The target is Transportin-1 from Vitis vinifera.

Target sequence: MSVTSTRKPRIRDDIEKEDAFRGLCATVRANPSGALSSLVHMCKAIASWHHIRSEDLHNDICQVLKGFKQMLNNGAWEQCMSALEPPEKEKLLNYLI

Starting minibinder: GDDDDEKAVEAFLEAFISLLEALLEKIEEIKDSPDDDEKDKEEIIEKIREAAKIAVRAVKAFIRAFGRPNNKKIDRLVELVKEIFKR

Predicted structure:
């Protein structure tokens, strides 16, 4: 069977997506406190990706998010999470447990 | 679909712009601070430069996947990278 795809390959190149997310995590690790202003944007980016298949990358994202949660006190974590849409929050839970 | 991909692209660009801005501010704070140990400052700045190199590779990989989708945000990223490596 011959199949002609009309879908354009965009973010579905797993190599390029994987490199982008690894770069994001590495940039955060270089300046964790300074990265706090980027937290909501990062969470939205992570939540927009349905399935990350690399176990190492998944764990890397988990560690970054847990680190931010530990740094934020007095309701600040909850405030950042409230800036996310409900489906985004739900997807993010995959990394927090 | 295509709307979800576009949202992911925008979120990635915003995250990287914000992170690179924070890295540049960090370099300037380190250089401006009173200092007891120049070796510690240089170690931190070098780690920041290494992170910026990784970010550049990530942006290049991103552009290969999409072409050059949006001029303003990509231009801002390039400007930020240039500033980080100047310092």
């Amino acid at each position: 069977m011959s199949v002609t795809s009309t879908r354009k390959p965009r973010i579905r190149d797993d190599i390029e997506k994987e490199d982008a997310f690894r770069g994001l995590c590495a940039t955060v690790r270089a300046n964790p406190s300074g990265a706090l202003s980027s937290l909501v944007h990062m969470c939205k980016a992570i939540a927009s990706w349905h399935h990350i298949r690399s176990e190492d990358l998944h764990n890397d994202i988990c560690q970054v998010l847990k680190g931010f949660k530990q740094m934020l006190n007095n309701g600040a974590w909850e405030q950042c999470m409230s800036a996310l849409e409900p489906p985004e929050k739900e997807k993010l839970l995959n990394y927090l447990i | 679909g295509d709307d979800d991909d576009e949202k992911a692209v925008e979120a990635f660009l915003e995250a990287f712009i914000s992170l690179l801005e924070a890295l540049l501010e960090k370099i300037e704070e380190i250089k401006d601070s009173p200092d007891d140990d120049e070796k510690d400052k240089e170690e931190i700045i070098e780690k920041i430069r290494e992170a910026a190199k990784i970010a550049v590779r990530a942006v290049k990989a991103f552009i290969r996947a999409f072409g050059r989708p949006n001029n303003k945000k990509i231009d801002r990223l390039v400007e930020l990278v240039k500033e980080i490596f100047k310092r």

Every structure and binding outcome we discuss is predicted; none has been measured.

## Candidate 1

We begin in the binder's second helix with alanine 55 to serine. The alanine only grazes target Thr27. The predicted outcome is an essentially unchanged complex. Serine makes the same marginal contact, and the starting design remains our incumbent, the design to beat.

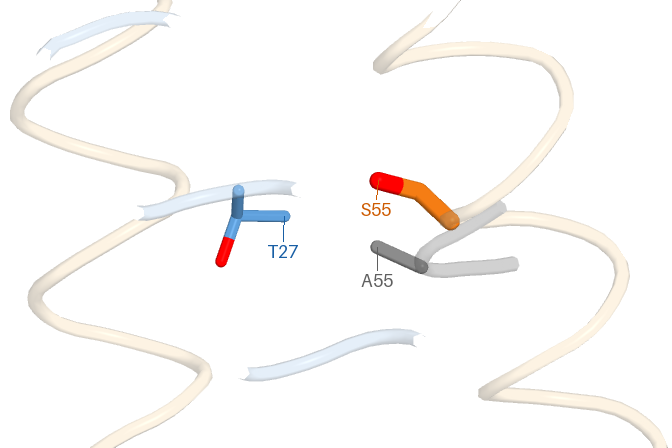
Alanine 55 to serine beside target Thr27, with the old side chain gray, the new one orange and the target blue. Each close-up shows one of several predicted models, with close polar atoms joined by dashes; the description keeps to bonds found in a majority of the models.

## Candidate 2

Next comes alanine 22 to histidine, in the first helix. The alanine rests against target Gly34 and makes a backbone hydrogen bond with target Asn31. The variant is predicted to engage the target less strongly than the incumbent. Histidine hydrogen-bonds to the Gly34 backbone, but the Asn31 bond and some packing along the helix disappear, suggesting that the ring fits poorly.

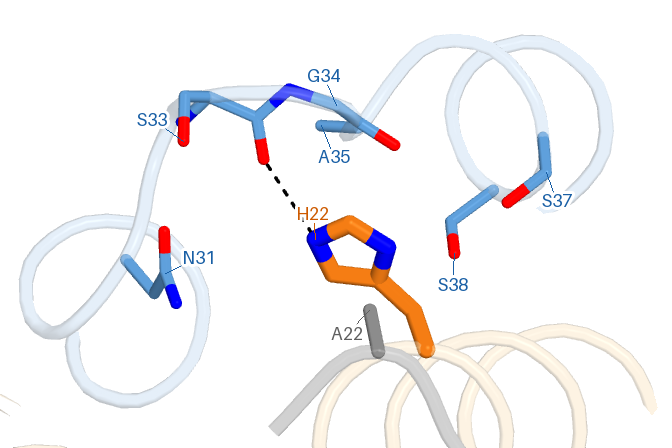
Alanine 22 to histidine, with target Asn31 and Gly34.

## Candidate 3

We try lysine 26 to arginine, where the first-helix lysine leans on target Asn31. Binding holds steady, per the model. Arginine keeps the charge but only brushes Asn31, so that contact probably matters little.

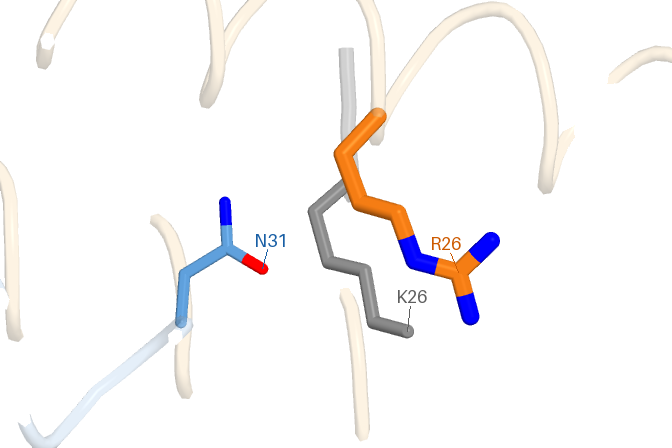
Lysine 26 to arginine, with target Asn31.

## Candidate 4

Under evaluation is alanine 65 to glutamine, where the second helix meets target Glu16. The result is predicted to bind about as tightly as the incumbent. Glutamine skims target Asp13 and Glu16, and some first-helix contacts with target Ser38 fade. The extra length apparently buys nothing.

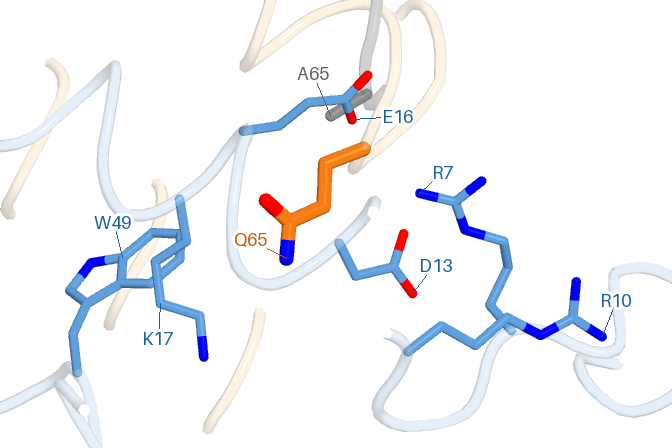
Alanine 65 to glutamine, with target Asp13, Glu16 and Lys17.

## Candidate 5

Now look at aspartate 4 to asparagine, early in the first helix, where the aspartate has no lasting target contact. The predicted call is no real effect on binding. Asparagine grazes target His50, and small gains elsewhere are not enough to displace the starting design.

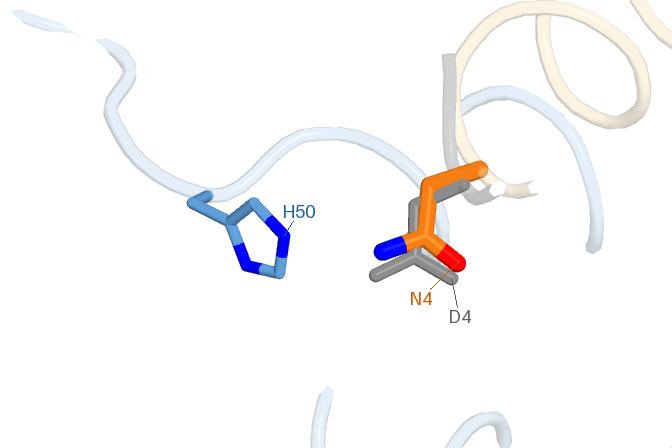
Aspartate 4 to asparagine, with target His50.

## Candidate 6

Midway along the first helix, we change alanine 15 to phenylalanine. The alanine sits against target His41 and Met42. With this replacement, predicted binding improves, giving a new incumbent. The ring keeps both partners and reaches target Leu24, Val28 and Ser38, while binder Leu19 gives up Leu24 and Val28. It probably fills a largely hydrophobic space that a methyl group cannot.

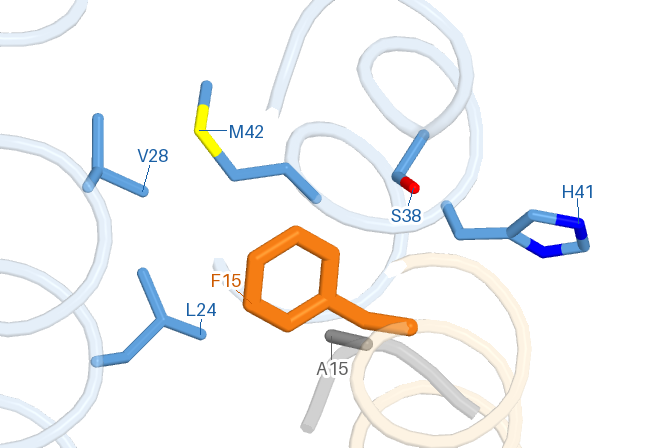
Alanine 15 to phenylalanine, with target Leu24, Val28, Ser38, His41 and Met42.

## Candidate 7

Consider phenylalanine 66 to leucine, in the second helix. The ring lies against target Lys17 and Trp49. In the model, the complex is about as stable as before. Leucine holds neither contact, which suggests they are dispensable here, although the incumbent stays.

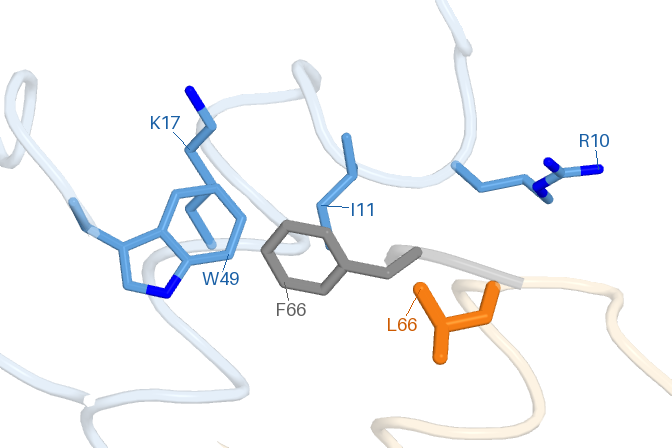
Phenylalanine 66 to leucine, with target Lys17 and Trp49.

## Candidate 8

Changing phenylalanine 66 to methionine replaces the same ring beside target Lys17 and Trp49. This variant is expected to engage the target about as strongly as the incumbent. Methionine also finds no settled partner, supporting the same inference. We keep phenylalanine.

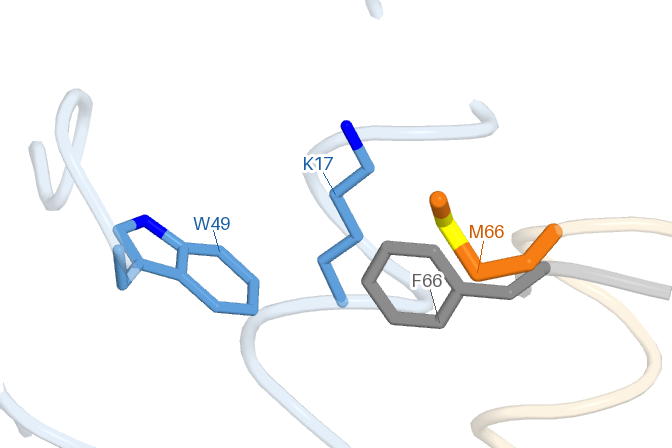
Phenylalanine 66 to methionine, with target Lys17 and Trp49.

## Candidate 9

Back on the first helix, we try glutamate 14 to methionine. The glutamate touches target His41. Modelled binding rises, and methionine is carried forward. Its partner is still His41, so the contacts alone do not explain the gain. A flexible, nonpolar side chain may simply sit better against that ring.

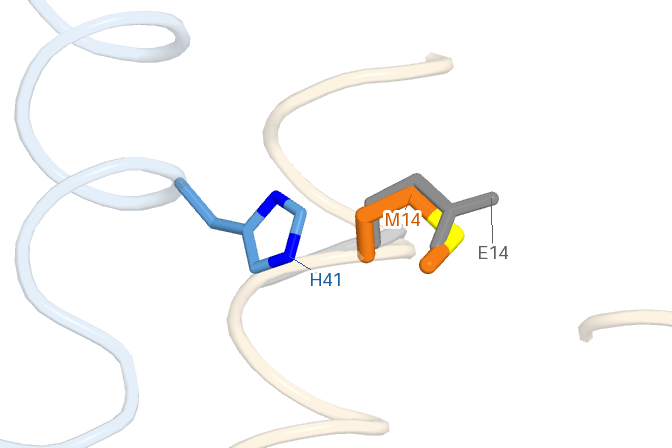
Glutamate 14 to methionine, with target His41.

## Candidate 10

Here we evaluate lysine 26 to leucine. In the current incumbent, this lysine no longer touches the target consistently. The prediction is a looser binder. Leucine makes no lasting contact either, leaving the cause unclear, though a possibly exposed position may prefer a charged side chain.

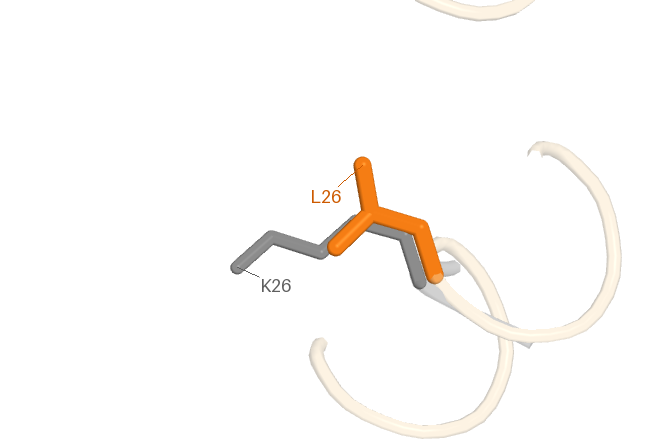
Lysine 26 to leucine, with no target residue close enough to draw.

## Candidate 11

Look now at aspartate 5 to valine. This first-helix aspartate forms a salt bridge with target Lys17. The predicted call is sharply reduced binding. Valine loses touch with the target, and the missing charge pair is a likely cause.

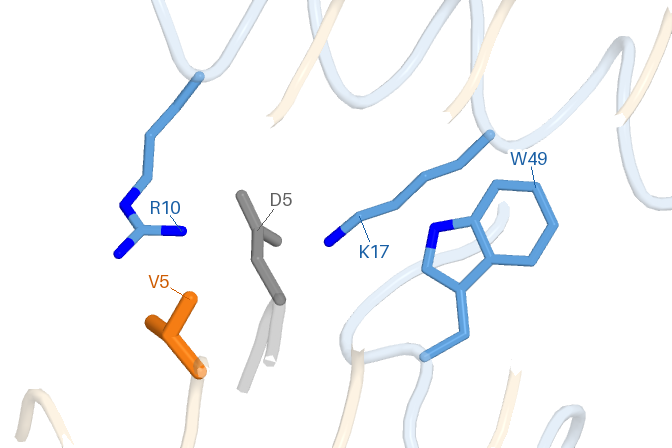
Aspartate 5 to valine, with target Arg10, Lys17 and Trp49.

## Candidate 12

Aspartate 5 to tryptophan replaces that same salt-bridge partner of target Lys17. With tryptophan, computed binding weakens, though less severely than with valine. The ring lies against Lys17, perhaps partly compensating for the lost charge, while binder Ala65 and Phe66 lose some packing. Aspartate stays.

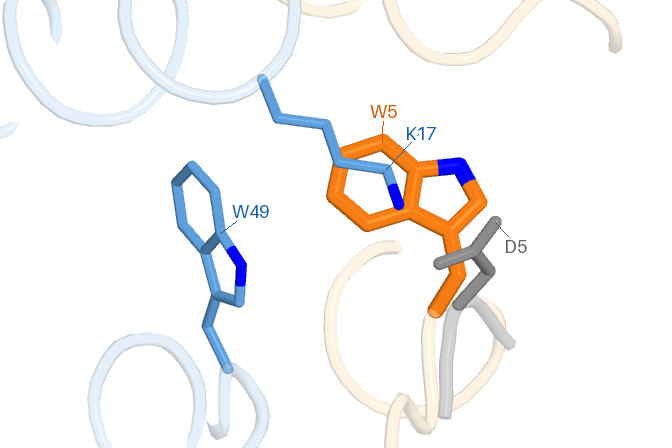
Aspartate 5 to tryptophan, with target Lys17 and Trp49.

## Candidate 13

A turn along the helix, we change alanine 8 to asparagine. The alanine nestles against target Ser48. The predicted outcome is a greatly destabilized complex. Asparagine adds a hydrogen bond to Ser48, yet binder Phe15 loses target Val28. The larger, polar group may disturb how the helix sits, costing more than the bond returns.

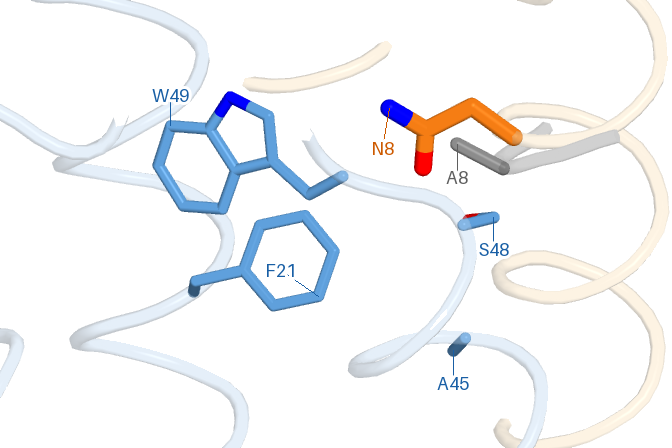
Alanine 8 to asparagine, with target Phe21, Ala45, Ser48 and Trp49.

## Candidate 14

Three replacements arrive together: aspartate 4 to tyrosine, isoleucine 54 to alanine and phenylalanine 62 to tyrosine. The aspartate now touches target His50. On the second helix, the isoleucine covers target Ala26 and Thr27, and the phenylalanine brushes target Ala20.

The variant is predicted to engage the target less strongly than the incumbent. Binder Tyr4 only grazes target Lys17, while binder Tyr62 remains marginal. Binder Ala54 keeps its partners and adds a backbone hydrogen bond with Thr27. Losing isoleucine's bulk may hurt, but we cannot separate the three effects.

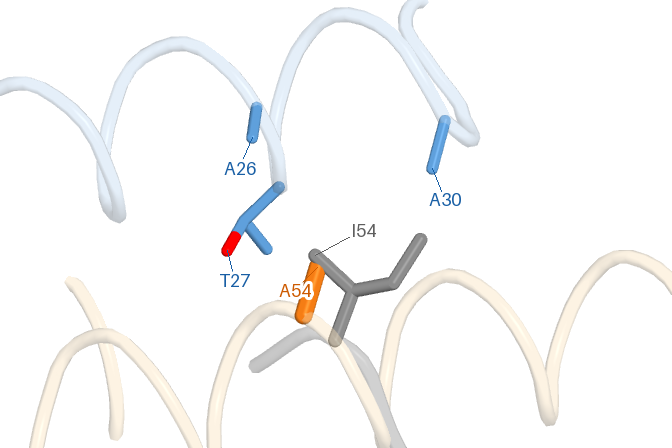
Isoleucine 54 to alanine, with target Ala26, Thr27 and Ala30.

## Candidate 15

We try aspartate 4 to tyrosine, aspartate 5 to glutamate and lysine 7 to arginine, all early in the first helix. The old residues respectively touch target His50, form a salt bridge with target Lys17 and skim target Ser48.

Binding rises, per the model, and all three join the incumbent. The tyrosine rests on His50, the glutamate lies against Lys17 without the former salt bridge, and the arginine forms one with target Glu88. Hydrophobic packing also rearranges along the helix. The new charge pair and aromatic contact plausibly help, but no replacement earns individual credit.

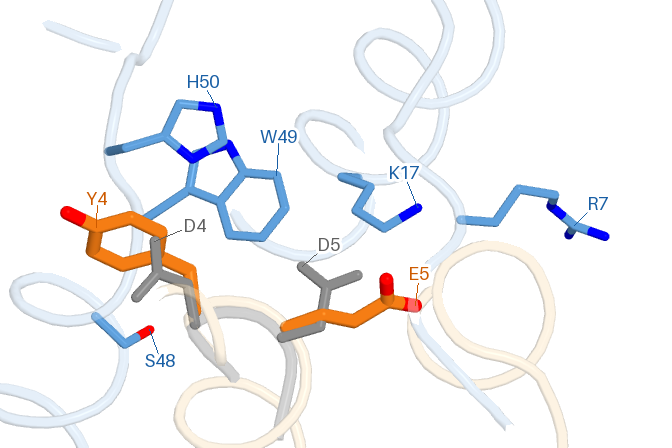
Aspartate 4 to tyrosine and aspartate 5 to glutamate, with target Lys17 and His50.

## Candidate 16

On the third helix, we evaluate phenylalanine 85 to leucine. The ring has no regular target partner. The result is predicted to be a far looser binder than the incumbent. Leucine has no partner either, yet binder Phe15 and Ile54 lose some packing, and binder Arg7 approaches the like-charged target Lys44. The ring may support the fold that positions the binding helices.

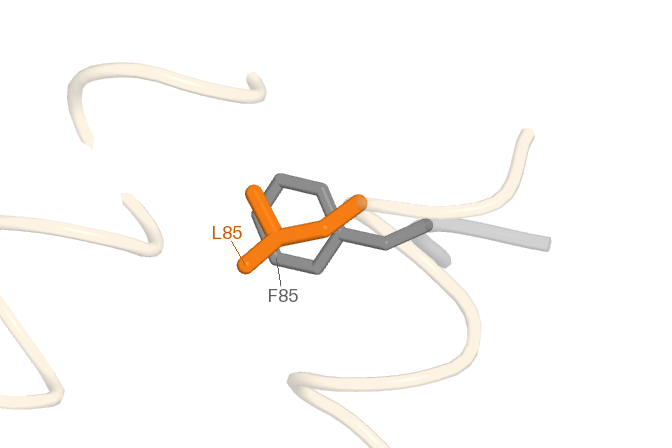
Phenylalanine 85 to leucine, with no target residue nearby.

## Candidate 17

Now look at arginine 49 to lysine, lysine 53 to arginine and valine 56 to leucine. None of the original second-helix residues holds a target contact. The predicted call is reduced binding. The new residues also stay off the target, while binder Ala65 loses its backbone hydrogen bond with target Lys17. The effect seems indirect, and we cannot assign it to one replacement.

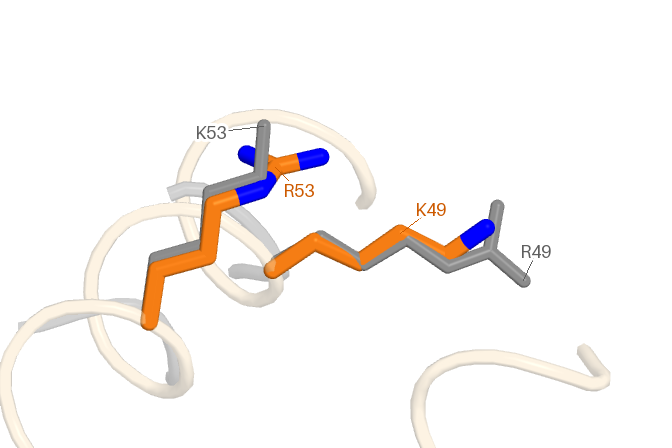
Arginine 49 to lysine and lysine 53 to arginine, with no target residue in range.

## Candidate 18

We combine alanine 11 to serine, phenylalanine 16 to alanine and alanine 61 to serine. On the first helix, Ala11 sits against target Lys44 and Ala45, and Phe16 grazes target Thr27. On the second, Ala61 brushes target Asp19 and Ala20.

With these replacements, predicted binding weakens. Binder Ser11 keeps its partners and hydrogen-bonds to target Ser48, binder Ala16 meets target Leu24, and binder Ser61 skims target Glu16 and Ala20. The binder settles differently, and its Phe12, Phe15 and Ile54 each lose some packing. That shift may explain the decline, whichever replacements cause it.

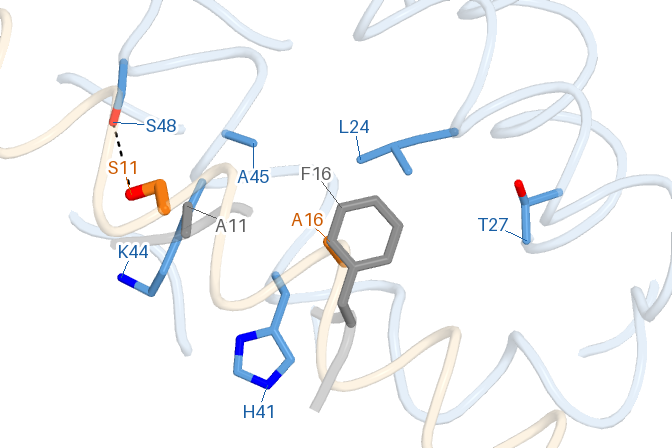
Alanine 11 to serine and phenylalanine 16 to alanine, with target Leu24, Thr27, Lys44, Ala45 and Ser48.

## Candidate 19

Consider tyrosine 4 to leucine, where the tyrosine rests on target His50. The computed outcome is a less stable complex. Leucine still touches His50, but binder Ala65 loses its backbone hydrogen bond with target Lys17, and binder Phe66 leaves target Ala20. In this setting, a flat ring may suit the histidine better than a branched chain does.

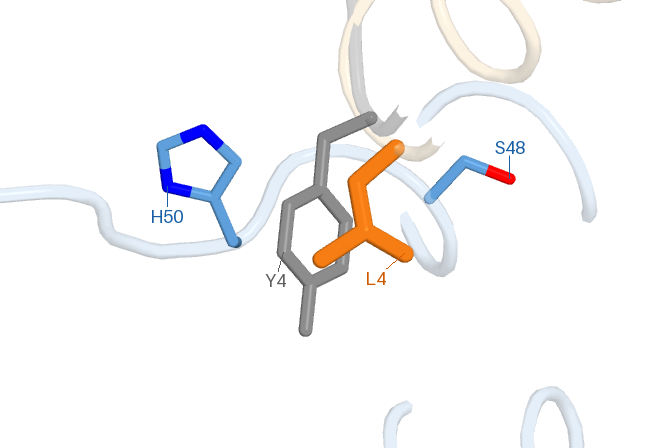
Tyrosine 4 to leucine, with target Ser48 and His50.

## What this target wants

The overall best is candidate 15, predicted to bind far better than the starting design. It carries Tyr4, Glu5, Arg7, Met14 and Phe15.

Final sequence: GDDYEERAVEAFLMFFISLLEALLEKIEEIKDSPDDDEKDKEEIIEKIREAAKIAVRAVKAFIRAFGRPNNKKIDRLVELVKEIFKR

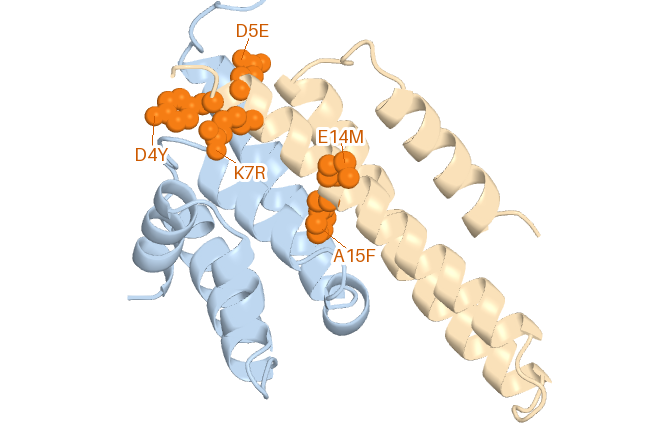
The final complex, with the target pale blue, the binder pale orange and side chains that differ from the start as orange spheres.

The predictions favor an interface carried mainly by the binder's first helix. Its Phe12, Phe15 and Leu19 cover a largely hydrophobic target surface, and the clearest individual gains come from an aromatic ring at 15 and methionine at 14. Binder Ser18 hydrogen-bonds to target Ser38, while Ile54, Ala58 and Ala65 add support from the second helix.

Near the binder's amino terminus, the predictions favor a combination: tyrosine at 4 for target His50, an acidic residue at 5 for target Lys17, and arginine at 7 for target Glu88.

They tolerate the replacements tried at binder positions 55, 65 and 66. They disfavor larger polar residues at 8 and 22, even with a new hydrogen bond, and hydrophobic ones at 5 and 26. They also favor keeping binder Phe85, although it sits away from the target.